Engineer: A phenylalanine juts from a helix at this site, between a hydrophobic patch and a cluster of acidic residues. What are the proteins?

Analyst: The target is a bacterial nucleotidyltransferase domain-containing protein, and the binder is a nanobody. Structures and binding effects here are computed, not measured, and may be mistaken.

Engineer: The target sequence is: MATIPNKIKNIIFEFINELEKNNIPIDEIFLFGSYAKGNYTPESDIDLLIVSPIFQGDIIEDKKKIRKYILKISSYLEIIPCSRKEFQKKNPFIKEITKKGLKITPSNTTFQ

The starting nanobody is: EVQLVESGGGLVQAGGSLRLSCVASGIIFSEALMAWYRQPPGNERDWVATIYDRSTYYADSVKGRFTVSRDNAKNTLYLQMNSLEPEDTATYYCWDFNRDIWGQGTLVTVSS

Structure prediction before any mutation:
Amino acid sequence: MATIPNKIKNIIFEFINELEKNNIPIDEIFLFGSYAKGNYTPESDIDLLIVSPIFQGDIIEDKKKIRKYILKISSYLEIIPCSRKEFQKKNPFIKEITKKGLKITPSNTTFQ
Amino acid sequence: EVQLVESGGGLVQAGGSLRLSCVASGIIFSEALMAWYRQPPGNERDWVATIYDRSTYYADSVKGRFTVSRDNAKNTLYLQMNSLEPEDTATYYCWDFNRDIWGQGTLVTVSS
């Protein structure tokens, strides 16, 4: 398992908590990109795929639904919002993230 | 209706460069998640590069040699390919995440 800096873990957990406090349900979260691979730099984005029933499948419109929470927590967060329908389709991008990314369990902050 | 059309493929010697284009219609380009994939002869499609919002992502095999970019005014996705190797020979496809659609592909042949 790649070692993720505590600062980055804290940002992710603060973001998850912010979404939950605002009644945004989270079905699945995956960390991908450089932090998941372990080749990050100080300028690296924190890349998350978030599956939620509030997302309708238009990535631009769905991101608007959570943009204020992203800005509140950290400008380094790069969130790919994913609807349940998109997640079930397992398009090539979703398959890659679920295979190589790190699944996050919001309730106990465990990375798998 | 969303449509993707790739162009720019051709025959090039090893060490050479090519720039592929993918013109998209029917999508708002600036925050779209789009990707390049390639299918070598007789093989499965492999991920090459993704662009989303401000972020770019690359397969290890092309990192440092290929650059994905976009021109939102022209609704065009680009793949700049430098230091081409015979192993880069493939049909290159442009892909749109929201609609899970592919272009028709453009053939790149790298000769030794």

Numbering runs sequentially along each chain, with no antibody scheme. Edited residues are the binder's, and the partners they touch are the target's. Each candidate is compared with the reference, the best design so far.

In CDR2, S55 hydrogen-bonds to D45. Does S55R disrupt association?

Analyst: Yes, severely, in the prediction. No reliable binding arrangement emerges, so contacts cannot explain why.

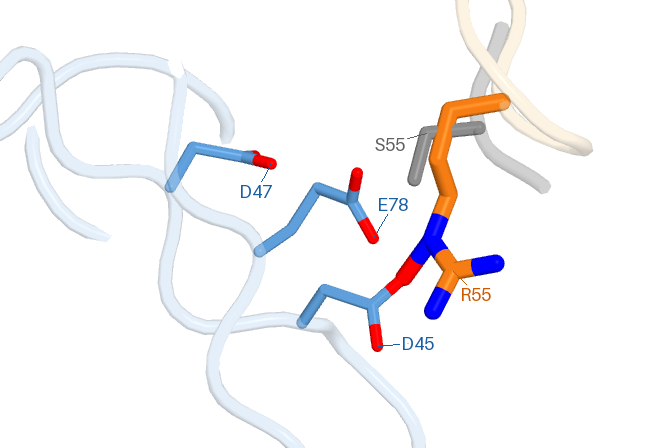
S55R beside target D45, D47 and E78, with the old side chain gray, the new one orange and target residues blue. Each close-up shows one of several predicted models, with close polar atoms joined by dashes; a bond that most other predictions lack is treated as absent in the text.

Engineer: L33 in CDR1 touches I59, I80 and F93. D53 in CDR2 forms a salt bridge with K63. N98 in CDR3 touches D58 and hydrogen-bonds to the I59 backbone. Would L33M/D53G/N98L outcompete the reference?

Analyst: No, it is predicted to lose badly. Its placement is uncertain, but removing a charge partner and a hydrogen-bonding group could both hurt.

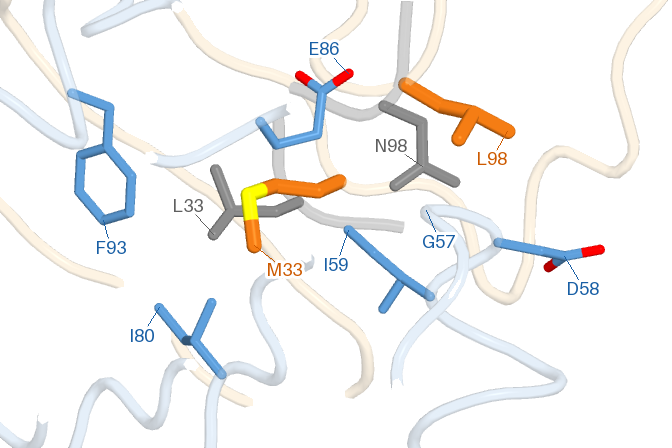
L33M and N98L near target D58, I59, I80 and F93.

Engineer: Y52 in CDR2 lies against I59 and E78 through I80, hydrogen-bonding to the I79 backbone. In CDR3, F97 touches I59, E86, N91, F93 and I94, while D100 grazes N91 and P92. Where does Y52K/F97V/D100G land?

Analyst: Far below the reference, with no dependable model of the complex. Losing aromatic rings probably leaves hydrophobic surface uncovered.

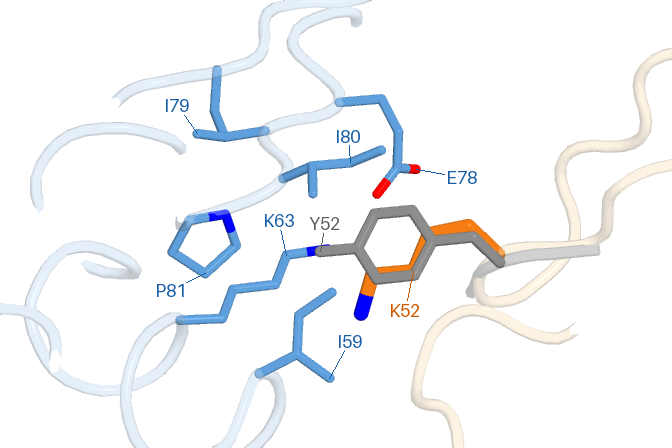
Y52K laid onto the reference pose, near target I59, E78, I79 and I80.

Engineer: In CDR1, F29 has no lasting contact and A32 just reaches I60. With that same F97 edited too, is F29I/A32I/F97W stronger or weaker?

Analyst: Predicted stronger, and it becomes the reference. I32 rests on I60, while I29 still has no steady partner. W97 covers I80, C82 and I94 and hydrogen-bonds to E86. Tryptophan may suit this spot by combining a broad ring with an NH donor, though no edit is isolated.

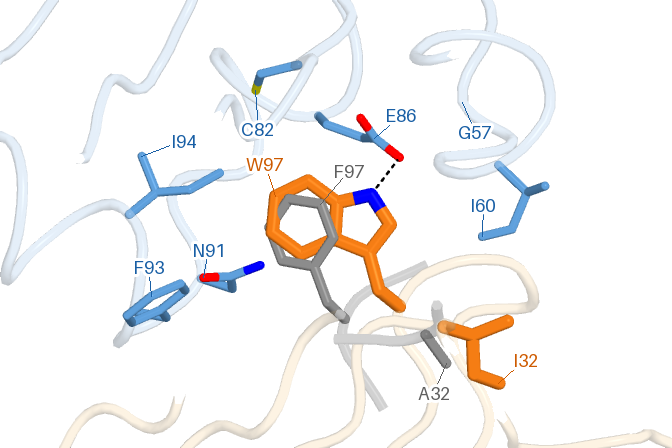
F97W and A32I with target I60, C82, E86 and I94.

Engineer: L33 now touches I59 and I80, and D53 still pairs with K63. Y57 in CDR2 touches F32 and F93 and hydrogen-bonds to D47. Does L33F/D53F/Y57F disrupt association?

Analyst: Yes, the predicted loss is large. F33 reaches the target's F93, but the K63 salt bridge and D47 hydrogen bond vanish. Extra hydrophobic bulk apparently cannot replace them.

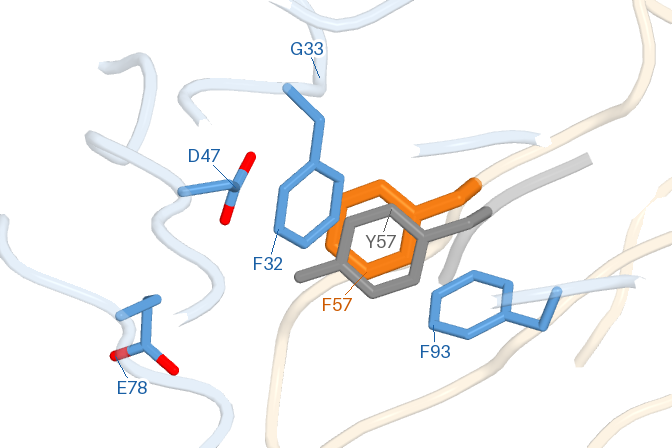
Y57F near target F32, D47 and F93.

Engineer: S55 still hydrogen-bonds to D45. Would S55R outcompete this newer reference?

Analyst: No, plausibly it would lose. R55 forms salt bridges with D45 and D47, but the binder's Y52 loses packing against E78 and I79. Arginine may match the charge while disturbing its neighbor.

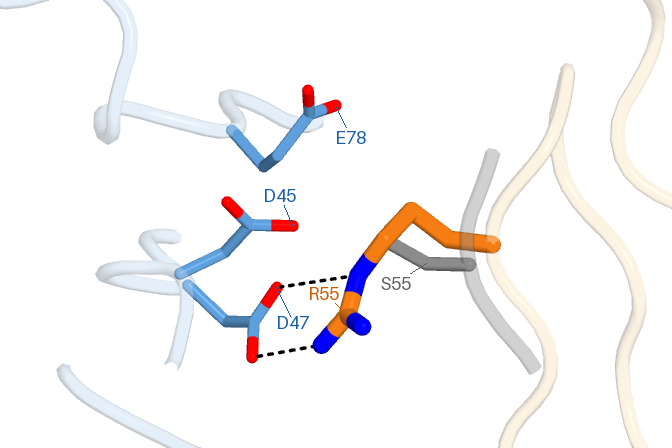
S55R with target D45, D47 and E78.

Engineer: Y52 and N98 hold the I79 and I59 backbones, respectively, and N98 also bonds to D58. R54 in CDR2 pairs with D45 and E78. Where does Y52D/R54H/N98Y land?

Analyst: Far below, by prediction, without a settled pose. Adding an acid and removing an arginine probably both suit this acidic patch poorly.

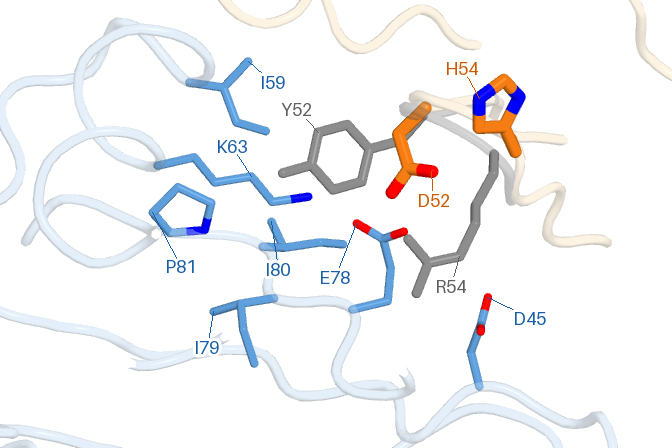
Y52D and R54H laid onto the reference pose, near target D45, E78 and I79.

Engineer: Y52F alone keeps the ring but drops the hydroxyl that bonds to I79. Stronger or weaker?

Analyst: Predicted weaker. F52 keeps I59 and I80 but loses the backbone bond, and the binder's R54 loses its D45 salt bridge. The hydroxyl seems to help position the loop.

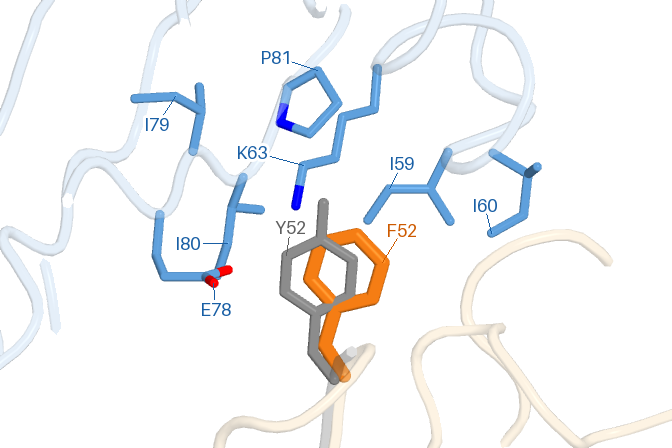
Y52F with target I59, I79 and I80.

Engineer: Does Y52F/R54S/W97S disrupt association? Besides that hydroxyl, it removes R54's salt bridges and W97's contacts around E86.

Analyst: Yes, drastically in the prediction, leaving no credible arrangement. The drop exceeds that of Y52F alone, suggesting that R54, W97 or both matter.

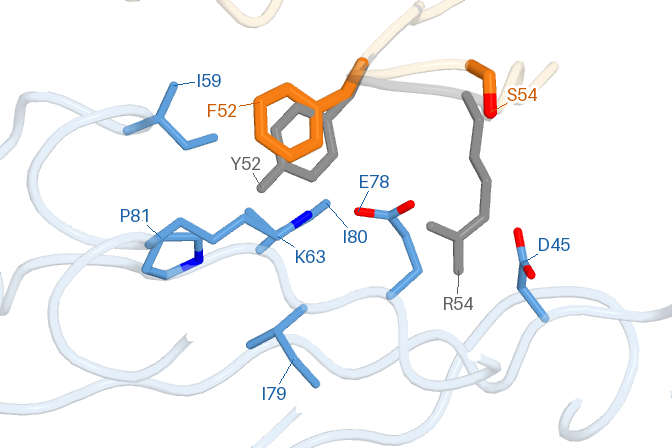
Y52F and R54S laid onto the reference pose, near target D45, E78 and I79.

Engineer: I32 rests on I60, S55 bonds to D45, and N98 bonds to D58 and I59. Would I32F/S55A/N98T outcompete the reference?

Analyst: No, it is expected to lose heavily. The new phenylalanine keeps I60, but A55 and T98 only brush the target. Their lost hydrogen bonds are the likely cost.

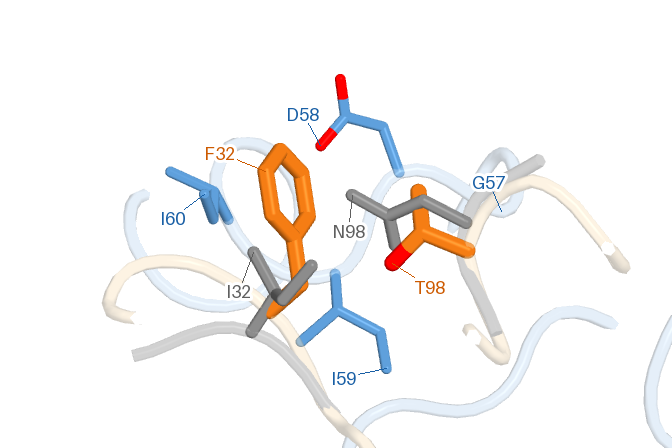
N98T and I32F near target D58, I59 and I60.

Engineer: L33 covers I59 and I80, while S55 and Y57 bond to D45 and D47. Where does L33M/S55L/Y57R land?

Analyst: Far below, and the modelled placement is unreliable. Leucine cannot hydrogen-bond to D45, and arginine may be a poor substitute for a ring beside the target's phenylalanines.

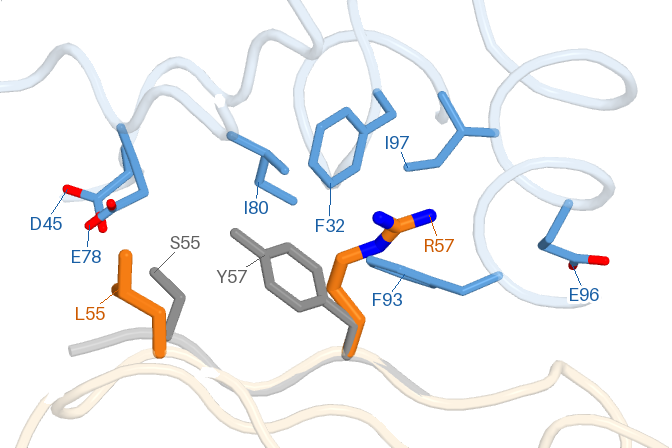
Y57R and S55L laid onto the reference pose, near target F32, D45 and F93.

Engineer: N98I alone replaces the amide that bonds to D58 and the I59 backbone. Stronger or weaker?

Analyst: Predicted much weaker, with no clear pose. A branched hydrocarbon side chain presumably cannot satisfy those polar partners.

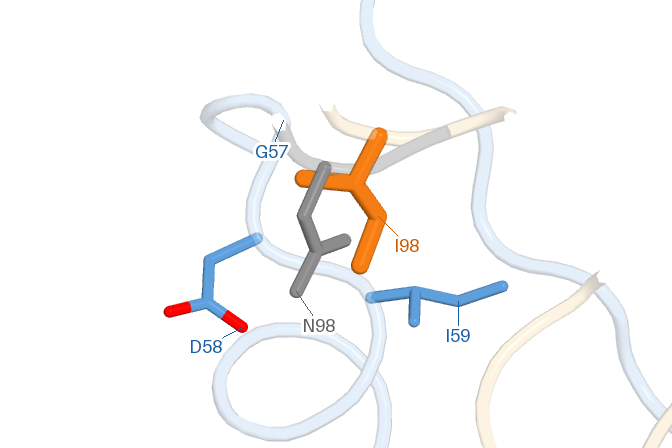
N98I near target G57, D58 and I59.

Engineer: L33 and Y52 share I59 and I80, and Y57 spans F32, D47 and F93. Does L33V/Y52I/Y57I disrupt association?

Analyst: Yes, sharply, and no trustworthy complex is predicted. These smaller side chains probably lack both the reach and the hydrogen bonding.

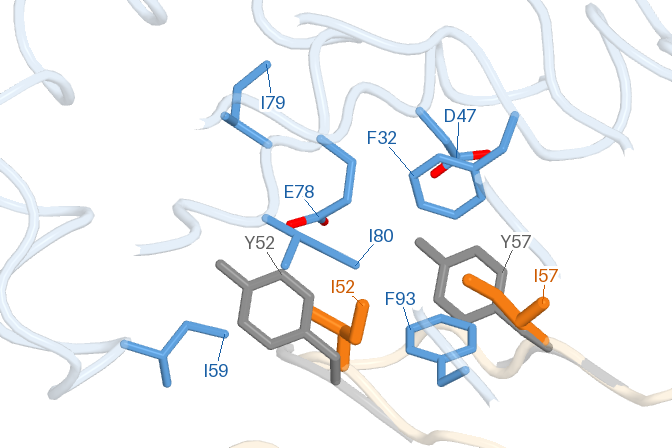
Y52I and Y57I laid onto the reference pose, near target F32, D47, I59 and I80.

Engineer: Would Y52I alone outcompete the reference? It replaces the ring on I59 and I80 and the hydroxyl at I79.

Analyst: No, it is predicted to lose badly, with its position unresolved. Phenylalanine costs less here, so the ring itself appears valuable.

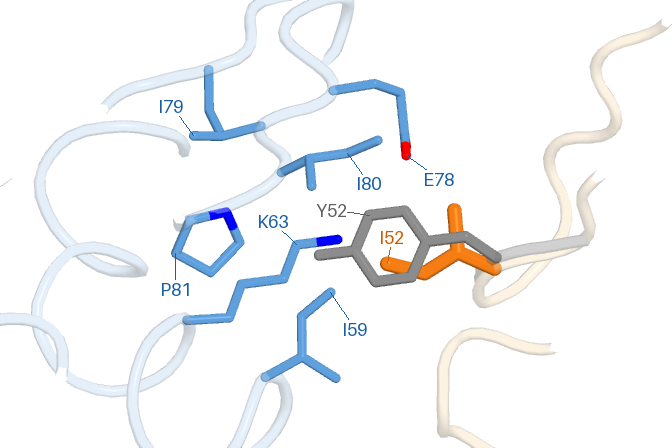
Y52I near target I59, I79 and I80.

Engineer: D53 pairs with K63, S55 bonds to D45, and Y57 bonds to D47 beside F32. Where does D53E/S55R/Y57W land?

Analyst: Above, by prediction, so it becomes the reference. E53 reaches both K63 and R67, and R55 pairs with D45 and D47. W57 keeps the D47 bond and adds I80. The binder's Y52 trades the I79 backbone for that of I59. Since S55R alone does worse, its neighbors may accommodate it here, but the credit cannot be divided.

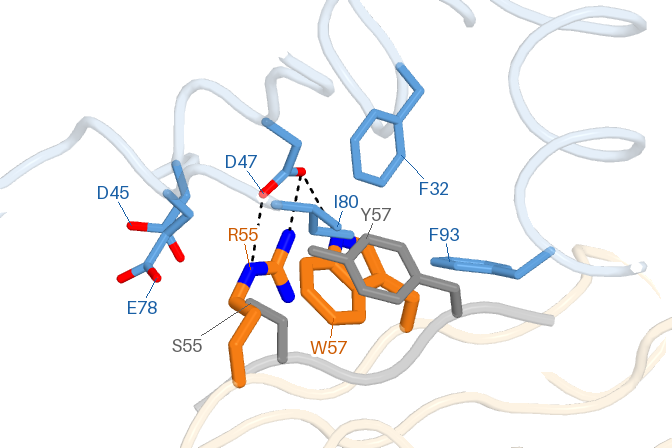
Y57W and S55R with target F32, D45, D47 and I80.

Engineer: D100 now forms a salt bridge with K89. Is D100E stronger or weaker?

Analyst: Predicted stronger, and it is carried forward. E100 keeps K89 despite sitting near the like charge of E86. The binder's Y37 gains a hydrogen bond to N91 and its W47 regains P92, though E53 loses R67. The longer side chain may let the framework settle against the target.

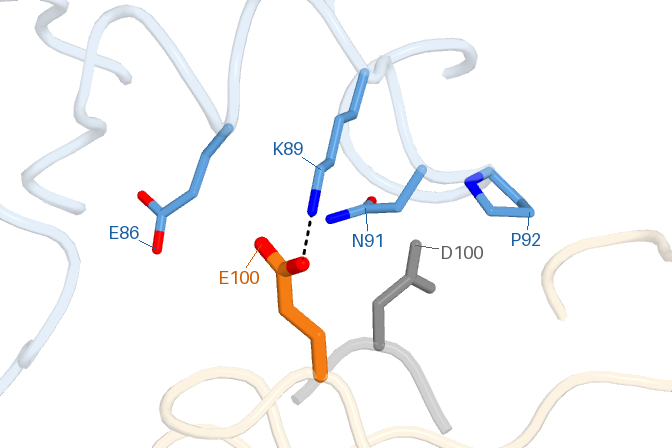
D100E with target E86, K89, N91 and P92.

Engineer: N98 still bonds to D58 and the I59 backbone. Does N98D disrupt association?

Analyst: No, predicted association is about the same, and the reference stays. D98 keeps the backbone bond but loses the one to D58 and puts negative charge near D58 and E86. Its asparagine-like shape may be what counts.

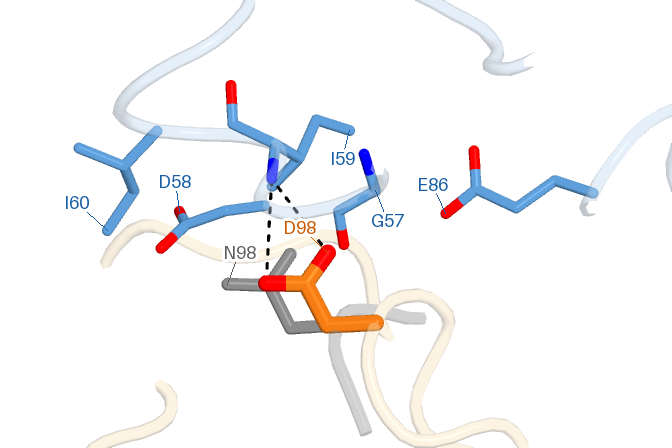
N98D with target D58, I59 and E86.

Engineer: L33 touches I59, I80 and F93. Y52 covers I59 and I80 and now bonds to K63, while E100 pairs with K89. Would L33S/Y52R/E100L outcompete the reference?

Analyst: No, it is expected to fall far behind, with no convincing pose. It likely sacrifices central hydrophobic packing along with a salt bridge.

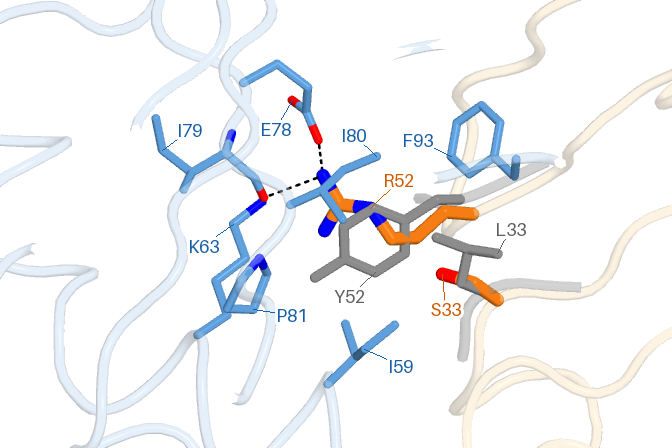
Y52R and L33S near target I59, K63, I80 and F93.

Engineer: Which design comes out best overall?

Analyst: The one carrying F29I/A32I/D53E/S55R/Y57W/F97W/D100E, predicted to bind far better than the start, with a confidently modelled interface.

Its sequence is: EVQLVESGGGLVQAGGSLRLSCVASGIIISEILMAWYRQPPGNERDWVATIYERRTWYADSVKGRFTVSRDNAKNTLYLQMNSLEPEDTATYYCWDWNREIWGQGTLVTVSS

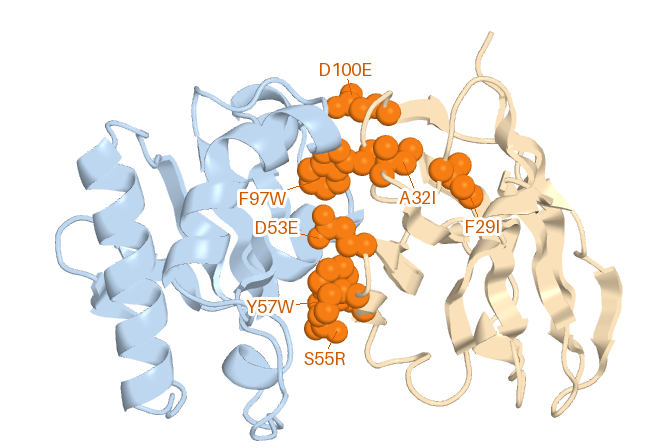
The final complex, with the target pale blue, the binder pale orange and side chains that differ from the start as orange spheres.

Engineer: What does this target want from a binder?

Analyst: The predictions favor covering its I59, I80 and F93 with the binder's L33 and with aromatics that also hydrogen-bond: Y52, W57 and W97. Binder I32 covers target I60, and framework Y37 and W47 meet target P92.

Around that center, they favor complementary charge: binder R54 and R55 facing the D45, D47 and E78 cluster, and glutamates at 53 and 100 facing K63 and K89. R55 is favored only alongside E53 and W57. Position 98 suits asparagine or aspartate, holding the target's I59 backbone.

The clearest things to avoid, from single edits, are losing Y52's ring or hydroxyl and putting isoleucine at 98. Combined edits also caution against shrinking the other aromatics or swapping polar contacts for hydrophobic bulk.